Side-chain replacements in a minibinder for a putative transcriptional regulator

The target is a putative transcriptional regulator from Eubacteriales, or possibly one domain of it: MEKFGEFIAKIRKSRGITLRGMAERLDISPAYLSDIEKSRRNPPDLTMLERMASELNMSQDQKDTMFDLAGKDREEISPDLPDYIMGKPSARIALRKARRMDASDAFWEEVIKKLDEE

The starting minibinder is: QEEEEELDRLIDRLEDELYYLADKDPTGRRIYEKYRAILDGSDEEDDEALFEALIEIASELRDYRRRRAAQ

Backbone model:
């Protein structure tokens, strides 16, 4: 399974951006960025993740993947979701109901379809 | 630029090789730490100077490996 650092390195290299060039854009040391890309450090916080997405001109799908990998590597929920969930009591109610009934993947796929129709 | 990409590939390879050795003994760790200091201290507009410094690191790594293999 692809790690967060491998994902970042792959996109950076595909854009022709060197390690040192990226480190300068992010205002971090090249060695520190290398540690991240080699999975020797945990993925950085949400602020740095947003800067990475911007500097690498990520599509929304790439950003979503990046956030999911960051969460997975830390064994935490994807870092772009907590503030939304904290600000929406009804989202928490819905998630609790879905968890209690052990909602299937098919259920969630229907929810996605309804959101796409909006 | 092909030259910038070749330097980037050299950095990538050296990082992996030196990181592996850094926990094996003090000499490996010293070479790795020297490499990181060179990388972080490099002038981003002077790729030639960085390349020459990294070639020296690669030579130290080669000599180190030969000595370990002989023991």
């Amino acid at each position: 399974m692809e790690k967060f650092g491998e994902f970042i390195a792959k996109i950076r290299k595909s854009r022709g951006i060197t390690l040192r060039g990226m480190a300068e854009r992010l205002d971090i040391s090249p060695a520190y960025l290398s540690d991240i890309e080699k999975s020797r450090r945990n993925p950085p916080d949400l602020t740095m993740l947003e800067r990475m997405a911007s500097e690498l001109n990520m599509s929304q799908d790439q950003k979503d993947t990046m956030f999911d990998l960051a969460g997975k590597d830390r064994e935490e929920i994807s870092p772009d979701l907590p503030d939304y969930i904290m600000g929406k009591p009804s989202a928490r109610i819905a998630l609790r109901k879905a968890r209690r009934m052990d909602a299937s993947d098919a259920f969630w796929e229907e929810v996605i379809k309804k959101l796409d129709e909006e | 630029q092909e030259e910038e990409e070749e330097l980037d590939r050299l950095i990538d390879r050296l990082e992996d090789e030196l990181y592996y050795l850094a926990d094996k003994d003090p000499t490996g760790r010293r070479i790795y730490e020297k490499y990181r200091a060179i990388l972080d201290g490099s002038d981003e507009e002077d790729d030639e100077a960085l390349f020459e410094a990294l070639i020296e690191i690669a030579s130290e790594l080669r000599d180190y490996r030969r000595r370990r293999a002989a023991q």

All structures and effects on binding described here are computed estimates, not measurements.

The first variant is E15A/D43L/L50Y. Binder E15 lies against target K38 and pairs with R40, while D43 and L50 meet target R20, the former through a backbone hydrogen bond. Upon these replacements, the complex is predicted to form far less readily. A15 and Y50 only graze the target, and L43 finds no lasting partner. Binder D16 also loses its salt bridge to target R40, so weaker anchoring of that arginine may contribute.

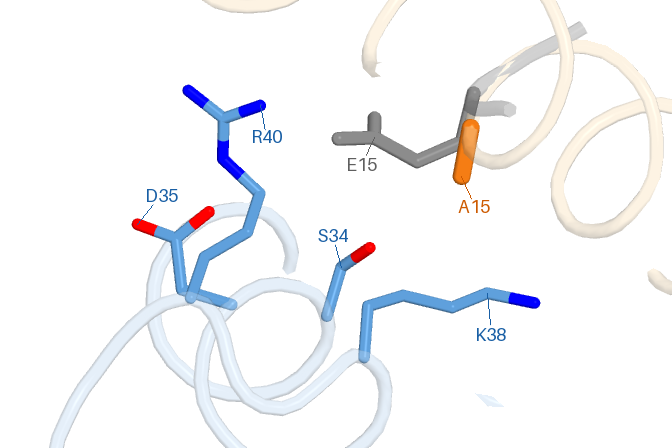
E15A beside target S34, D35, K38 and R40, with the old side chain gray, the new one orange and target residues blue. Each close-up shows one of several predicted models, with close polar atoms joined by dashes; the text follows the consensus of the predictions, so the two can differ.

The starting design remains the running best and receives D16G/Y19F/R36Y/D47E. Binder D16 pairs with target K38 and R40, Y19 rests on R40, R36 pairs with D35, and D47 with R20. The prediction flags this variant as probably far looser. No reliable pose emerges, but removing charged partners and placing glycine in a helix are both plausible costs.

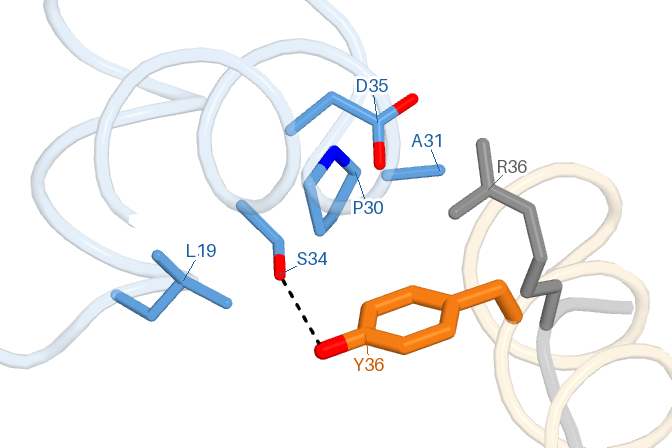
R36Y near target P30, A31, S34 and D35.

Y19W/Y32S/R36H/E44G alters binder residues that lie against target R40 (Y19), skim D35 and R40 (Y32), pair with D35 (R36), and touch R20 and E24 (E44). According to the structural model, it decreases binding. The binder shifts, with W19 now against target E6, A9, E37 and K38. H36 hydrogen-bonds to target D35, S32 hardly reaches the target, and G44 loses contact. The bulky indole may favor a less suitable register.

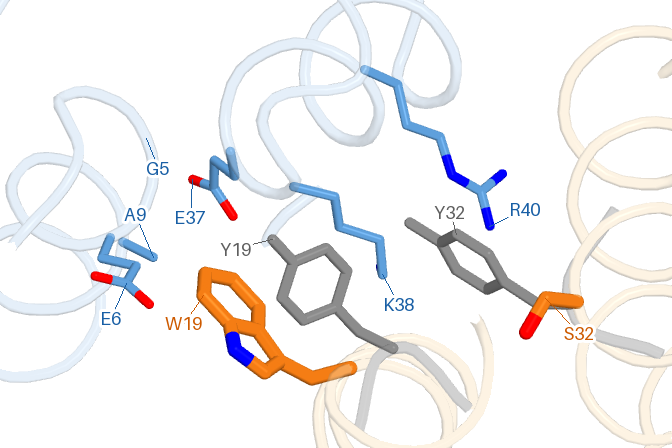
Y19W/Y32S near target E6, A9, E37, K38 and R40, with the old binder laid onto the new pose.

In E15S/D16K/D40N/L50M, binder E15 and D16 start out facing target K38 and R40, D40 hydrogen-bonds to the backbone of A31, and L50 touches R20. With these replacements, the modelled complex forms far less readily. Its geometry is uncertain, although exchanging acids for serine and lysine beside a basic patch would be expected to turn attraction into repulsion.

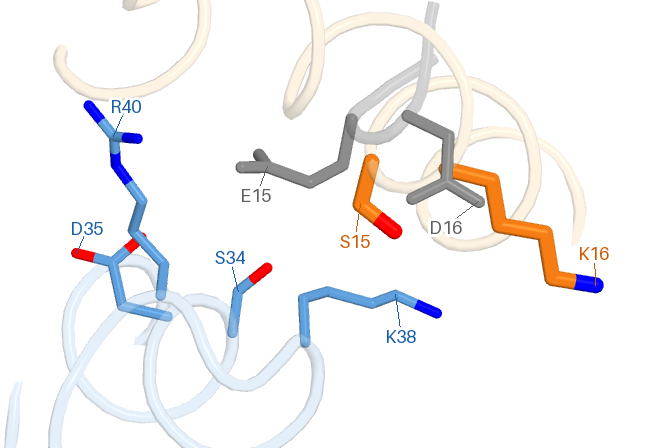
E15S/D16K near target S34, D35, K38 and R40.

D8E/D43L/L50Y lengthens binder D8, which contacts target R12, T18 and the L19 backbone, and again replaces D43 and L50 beside target R20. It is predicted to be indistinguishable from the running best. E8 keeps target R12 and T18, Y50 lies on R20, and L43 now covers R20, E24 and P30. That packing may offset the lost salt bridge between binder D12 and target K13. Evidently D43L/L50Y can be tolerated, at least alongside E8 and E15.

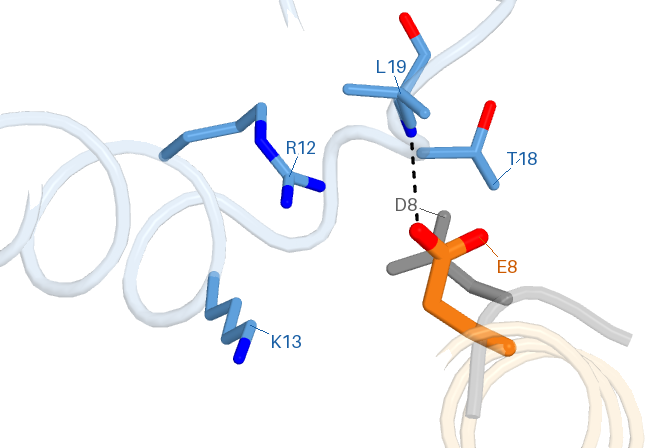
D8E near target R12, K13, T18 and L19.

I11L/E15R/E44Y changes binder I11, which brushes target L19, along with E15 at target K38 and R40 and E44 at R20 and E24. The model indicates decreased binding. The pose moves, L11 loses contact, and Y44 makes a backbone hydrogen bond to target R20. R15 pairs with target E37 but sits near the positive R12 and K13, which probably counts against it.

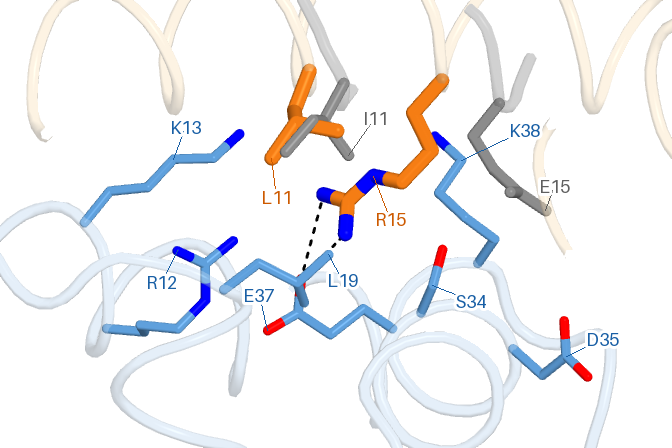
E15R/I11L near target R12, K13, L19, E37 and K38.

E15A/Y19F/R36H replaces binder E15 and Y19, both on target R40, and R36, the partner of target D35. The complex is computed to form about as readily as before. A15 touches target K38, F19 spans K38 and R40, and H36 hydrogen-bonds to D35. Binder D23 takes up a salt bridge with target R40, which may explain why E15 can be spared here.

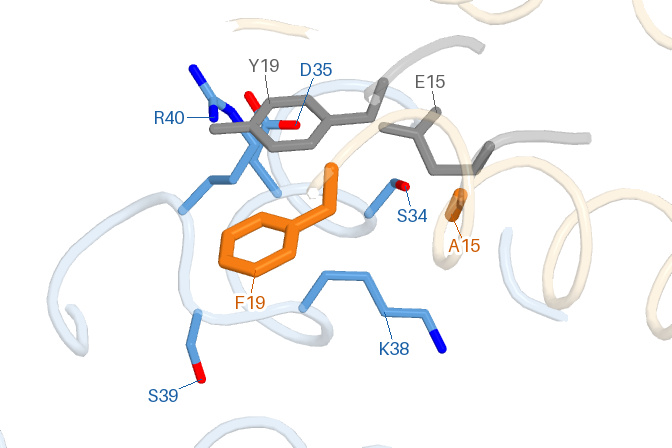
E15A/Y19F near target S34, D35, K38 and R40.

Y19F/R36H/D43L/E45M revisits binder Y19 at target R40, R36 at D35 and D43 at R20, and adds loop residue E45, which has no steady partner. This combination is flagged as probably tighter, and it becomes the running best.

The binder settles into a new pose. F19 lies on target K38 and makes a backbone hydrogen bond to R40, H36 packs against A31 and hydrogen-bonds to D35, and L43 covers R20, E24 and P30. M45 stays clear. Binder D8 trades target R12 for R20, against which binder I11 now packs. Long charged side chains have nonpolar stems, and covering those of the target plausibly helps, though no single replacement can be credited.

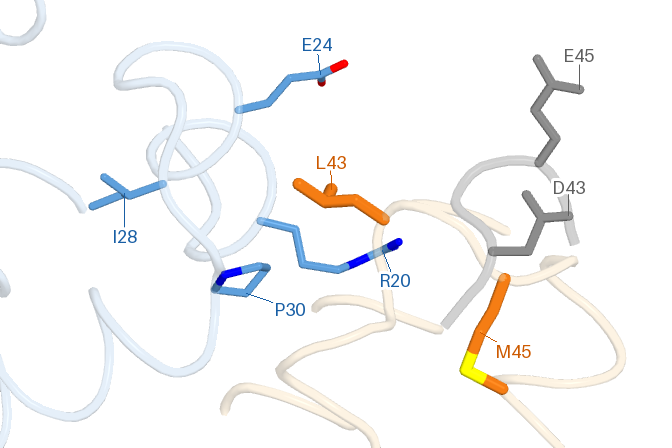
D43L/E45M with target R20, E24, I28 and P30, the old binder laid onto the new pose.

On this background comes E4V/D8E/T27E. Binder E4 grazes target R20, D8 touches T18 and pairs with R20, and T27 makes no lasting contact. According to the model, binding increases, and the variant becomes the running best. E8 keeps the salt bridge and also packs along target R20, perhaps thanks to its extra methylene. V4 and E27 stay off the target, so any contribution from them is presumably indirect.

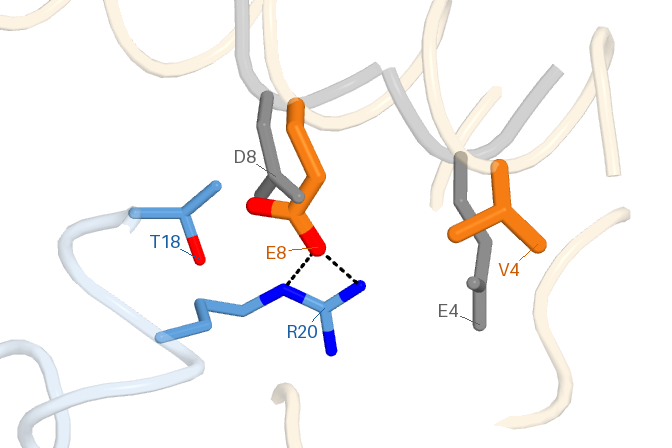
D8E/E4V near target T18 and R20.

E15A/A37R/D40N follows. Binder E15 now packs on target L19 and hydrogen-bonds to S34, D40 meets S29 and A31, and A37 is outside the interface. Upon these replacements, the predicted complex forms far less readily. N40 keeps the bond to target S29, R37 finds no partner, and A15 touches K38 instead. Binder E8 reverts to target R12 and I11 leaves R20, suggesting that E15 helps hold the newer register.

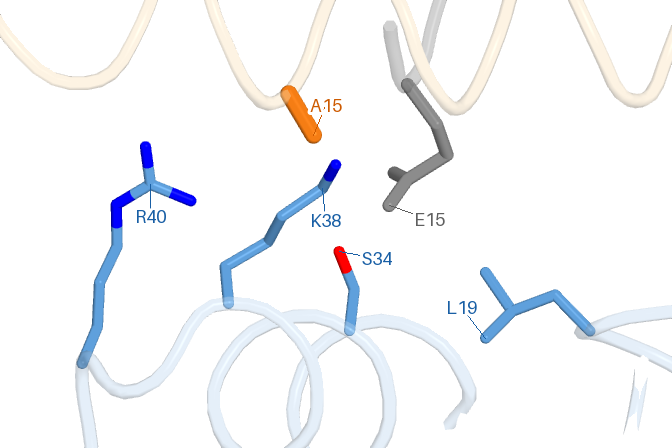
E15A near target L19, S34, K38 and R40.

E15L/S42D/L43F alters binder E15 at target L19 and S34, S42 at the edge of R20 and P30, and L43 on R20, E24 and P30. It is flagged as probably far looser than the running best. In a shifted pose, L15 only skims target K38, while D42 and F43 lack steady contacts. Leucine cannot supply glutamate's hydrogen bond, which may be part of the loss.

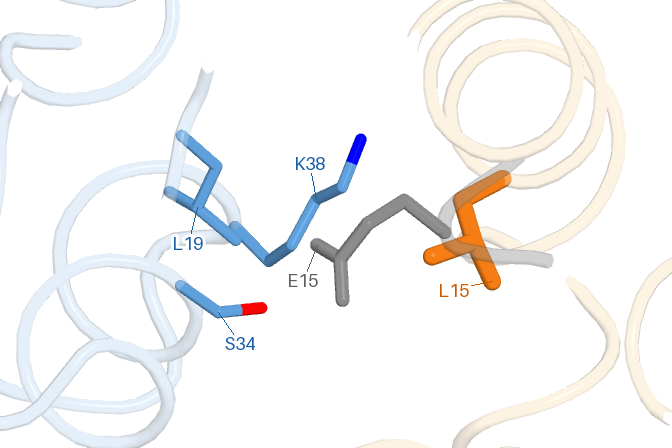
E15L near target L19, S34 and K38.

E15R/F19E/D47V/L50A replaces binder E15 again, together with F19 on target K38 and R40, and D47 and L50 at the fringe of target R20. The model predicts a large decrease in binding and offers no dependable pose. Losing the aromatic ring and bringing arginine toward a basic surface are possible causes.

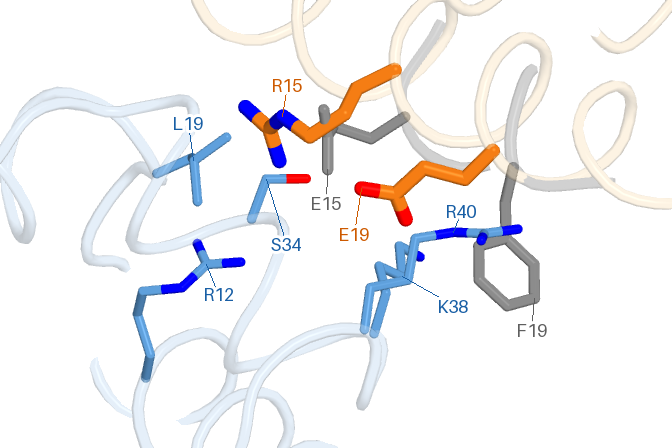
E15R/F19E near target R12, L19, S34, K38 and R40, with the variant laid onto the earlier pose.

In Y32W/D40N/L50F, the outgoing binder residues are Y32, just reaching target D35 and R40, D40 on S29 and A31, and L50, just reaching R20. The complex is expected to form far less readily. W32 remains marginal, N40 keeps the aspartate's contacts, and F50 packs on target R20. Binder E8 and I11 lose their hold on that arginine, possibly displaced by the ring, but the local contacts do not explain so large a drop.

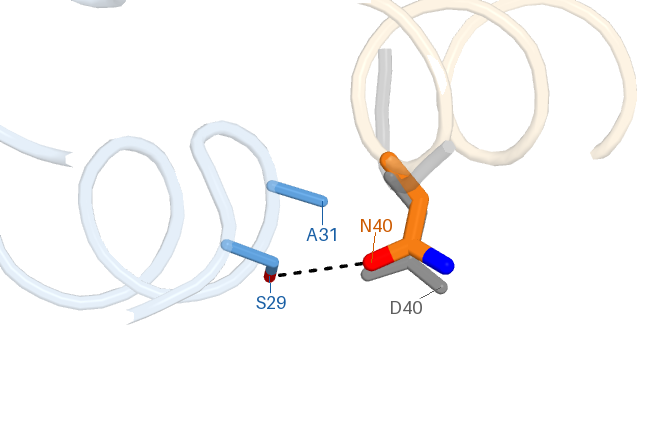
D40N beside target S29 and A31.

A22I/Y32K/D40N changes binder A22 and Y32, both at the margin of target R40, and again D40 at target S29 and A31. The prediction marks it as probably far looser, with no trustworthy placement. Lysine near target R40 may be repelled. The recurrence of D40N among poor variants also hints that its charge matters, though it is never tested alone.

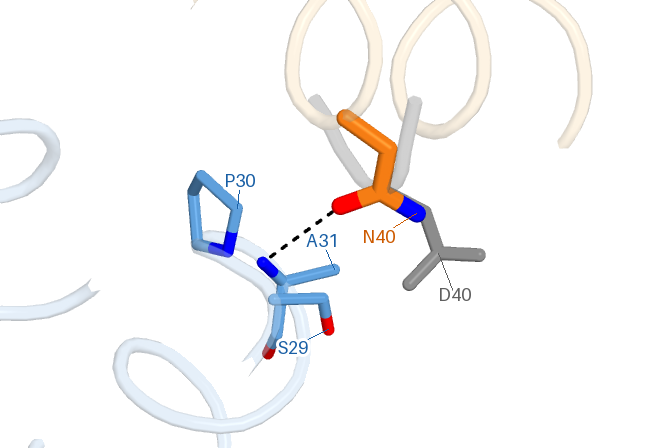
D40N near target S29, P30 and A31.

E15A/F19W/A22Q/L43F affects binder E15 at target L19 and S34, F19 at K38 and R40, A22 near R40, and L43 on the patch around P30. According to the model, it decreases binding. A15 meets target K38 and R40, W19 lies on R40, Q22 makes no steady contact, and F43 extends to target A23. This broader packing apparently cannot offset the lost salt bridges from binder E8 to target R20 and from binder D23 to target R40.

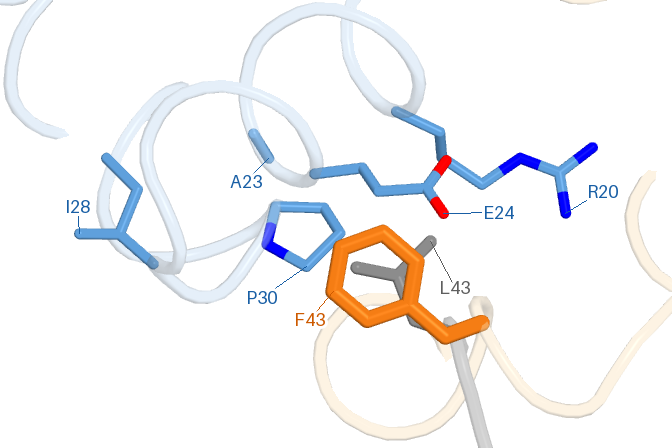
L43F beside target R20, A23, E24, I28 and P30.

E3L/D23G/Y32W/H36R replaces the noncontacting binder E3, D23 paired with target R40, Y32 skimming D35 and R40, and H36 on A31 and D35. With these changes, the modelled complex forms far less readily. L3 and G23 have no partners, and W32 packs on target R40. R36 regains the salt bridge to target D35 but approaches R40. That arginine thus loses an acid and gains a positive neighbor, a likely penalty.

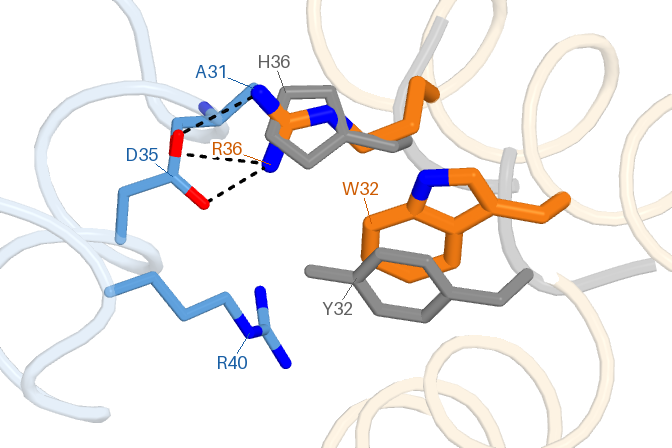
H36R/Y32W near target A31, D35 and R40.

E8Y/D16E/D40G/L43A alters binder E8 at target T18 and R20, D16 paired with K38, D40 at S29 and A31, and L43 on R20, E24 and P30. It is flagged as probably far looser, and no convincing pose is found. Stripping both a charge partner and nonpolar cover from target R20 could account for this, as could the loss of binder D40.

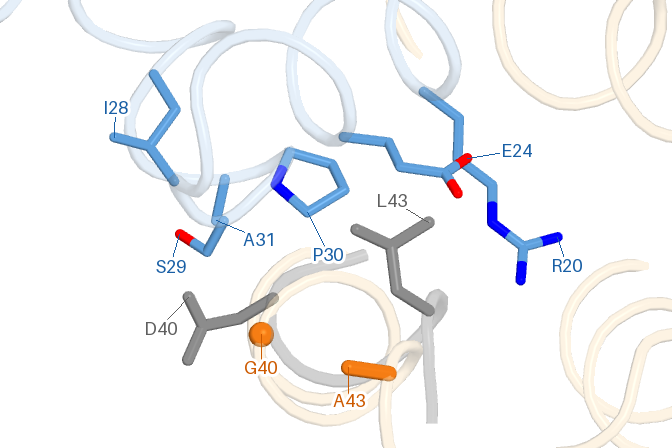
L43A/D40G near target R20, E24, S29, P30 and A31.

E15R/Y32F/L39Q changes binder E15 at target L19 and S34, Y32 near D35 and R40, and L39, which rests on L19, P30 and A31. The model indicates much weaker binding and leaves the pose unresolved. A polar amide probably suits that nonpolar patch poorly, and arginine at binder position 15 again accompanies a loss.

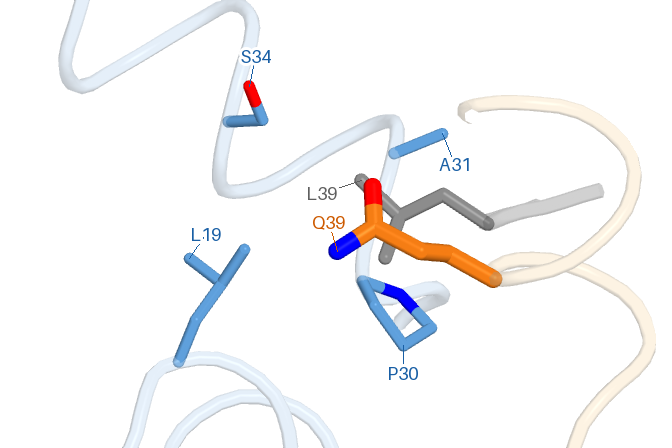
L39Q near target L19, P30, A31 and S34, with the variant laid onto the earlier pose.

E15A/L50Y/S59A/R65M combines binder E15 at target L19 and S34 with three residues of the third helix: L50, which grazes target R20, and the noncontacting S59 and R65. Upon these replacements, the complex is predicted to form far less readily. Only Y50 holds a steady contact, on target R20. Binder E8 and I11 leave that arginine and D23 releases target R40, again suggesting a disturbed register.

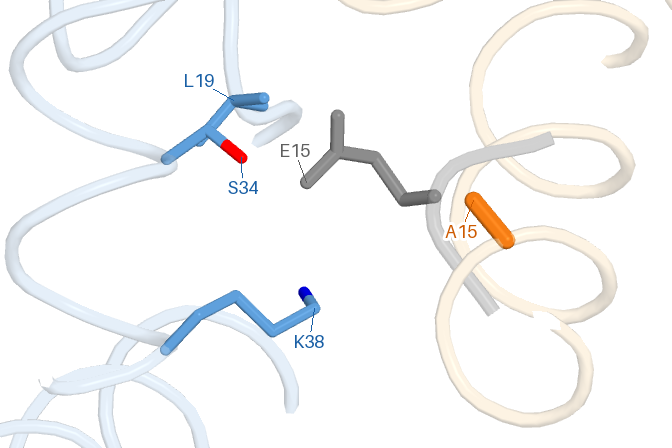
E15A near target L19, S34 and K38.

The best design overall carries E4V/D8E/Y19F/T27E/R36H/D43L/E45M. It has a confidently modelled interface and is predicted to bind far better than the starting design.

Its sequence is: QEEVEELERLIDRLEDELFYLADKDPEGRRIYEKYHAILDGSLEMDDEALFEALIEIASELRDYRRRRAAQ

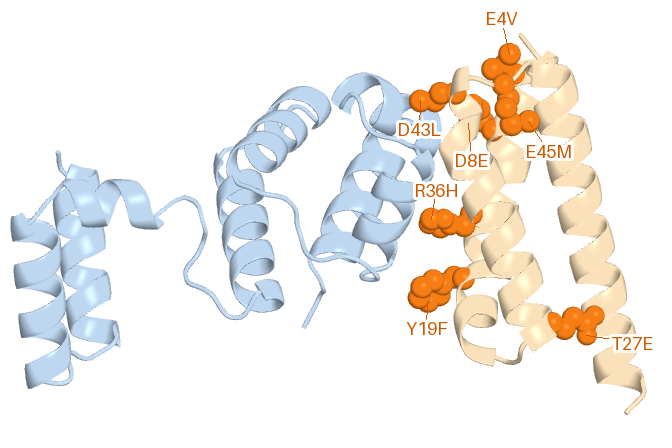
The final complex, with the target pale blue, the binder pale orange and side chains that differ from the start as orange spheres.

For this target, the predictions favor acids along the binder's first helix: E8 for target R20, D16 for K38 and D23 for R40. Binder E15 packs on target L19 and hydrogen-bonds to S34, and although alanine is tolerated there in one earlier context, every variant of the best design that replaces it fares worse. Moderately sized nonpolar groups complement the charges, with binder I11 on target R20 and F19 on target K38.

On the second helix, they favor leucines at binder positions 39 and 43 over the surface around target P30, histidine at 36 for target D35, and aspartate at 40 for target S29 and A31. They disfavor positive charge at binder positions 15 and 16, tryptophan at 19 or 32, phenylalanine at 43, and the loss of D40 or of the acids facing target R20 and R40. Because every variant combines several replacements, each of these preferences remains an inference.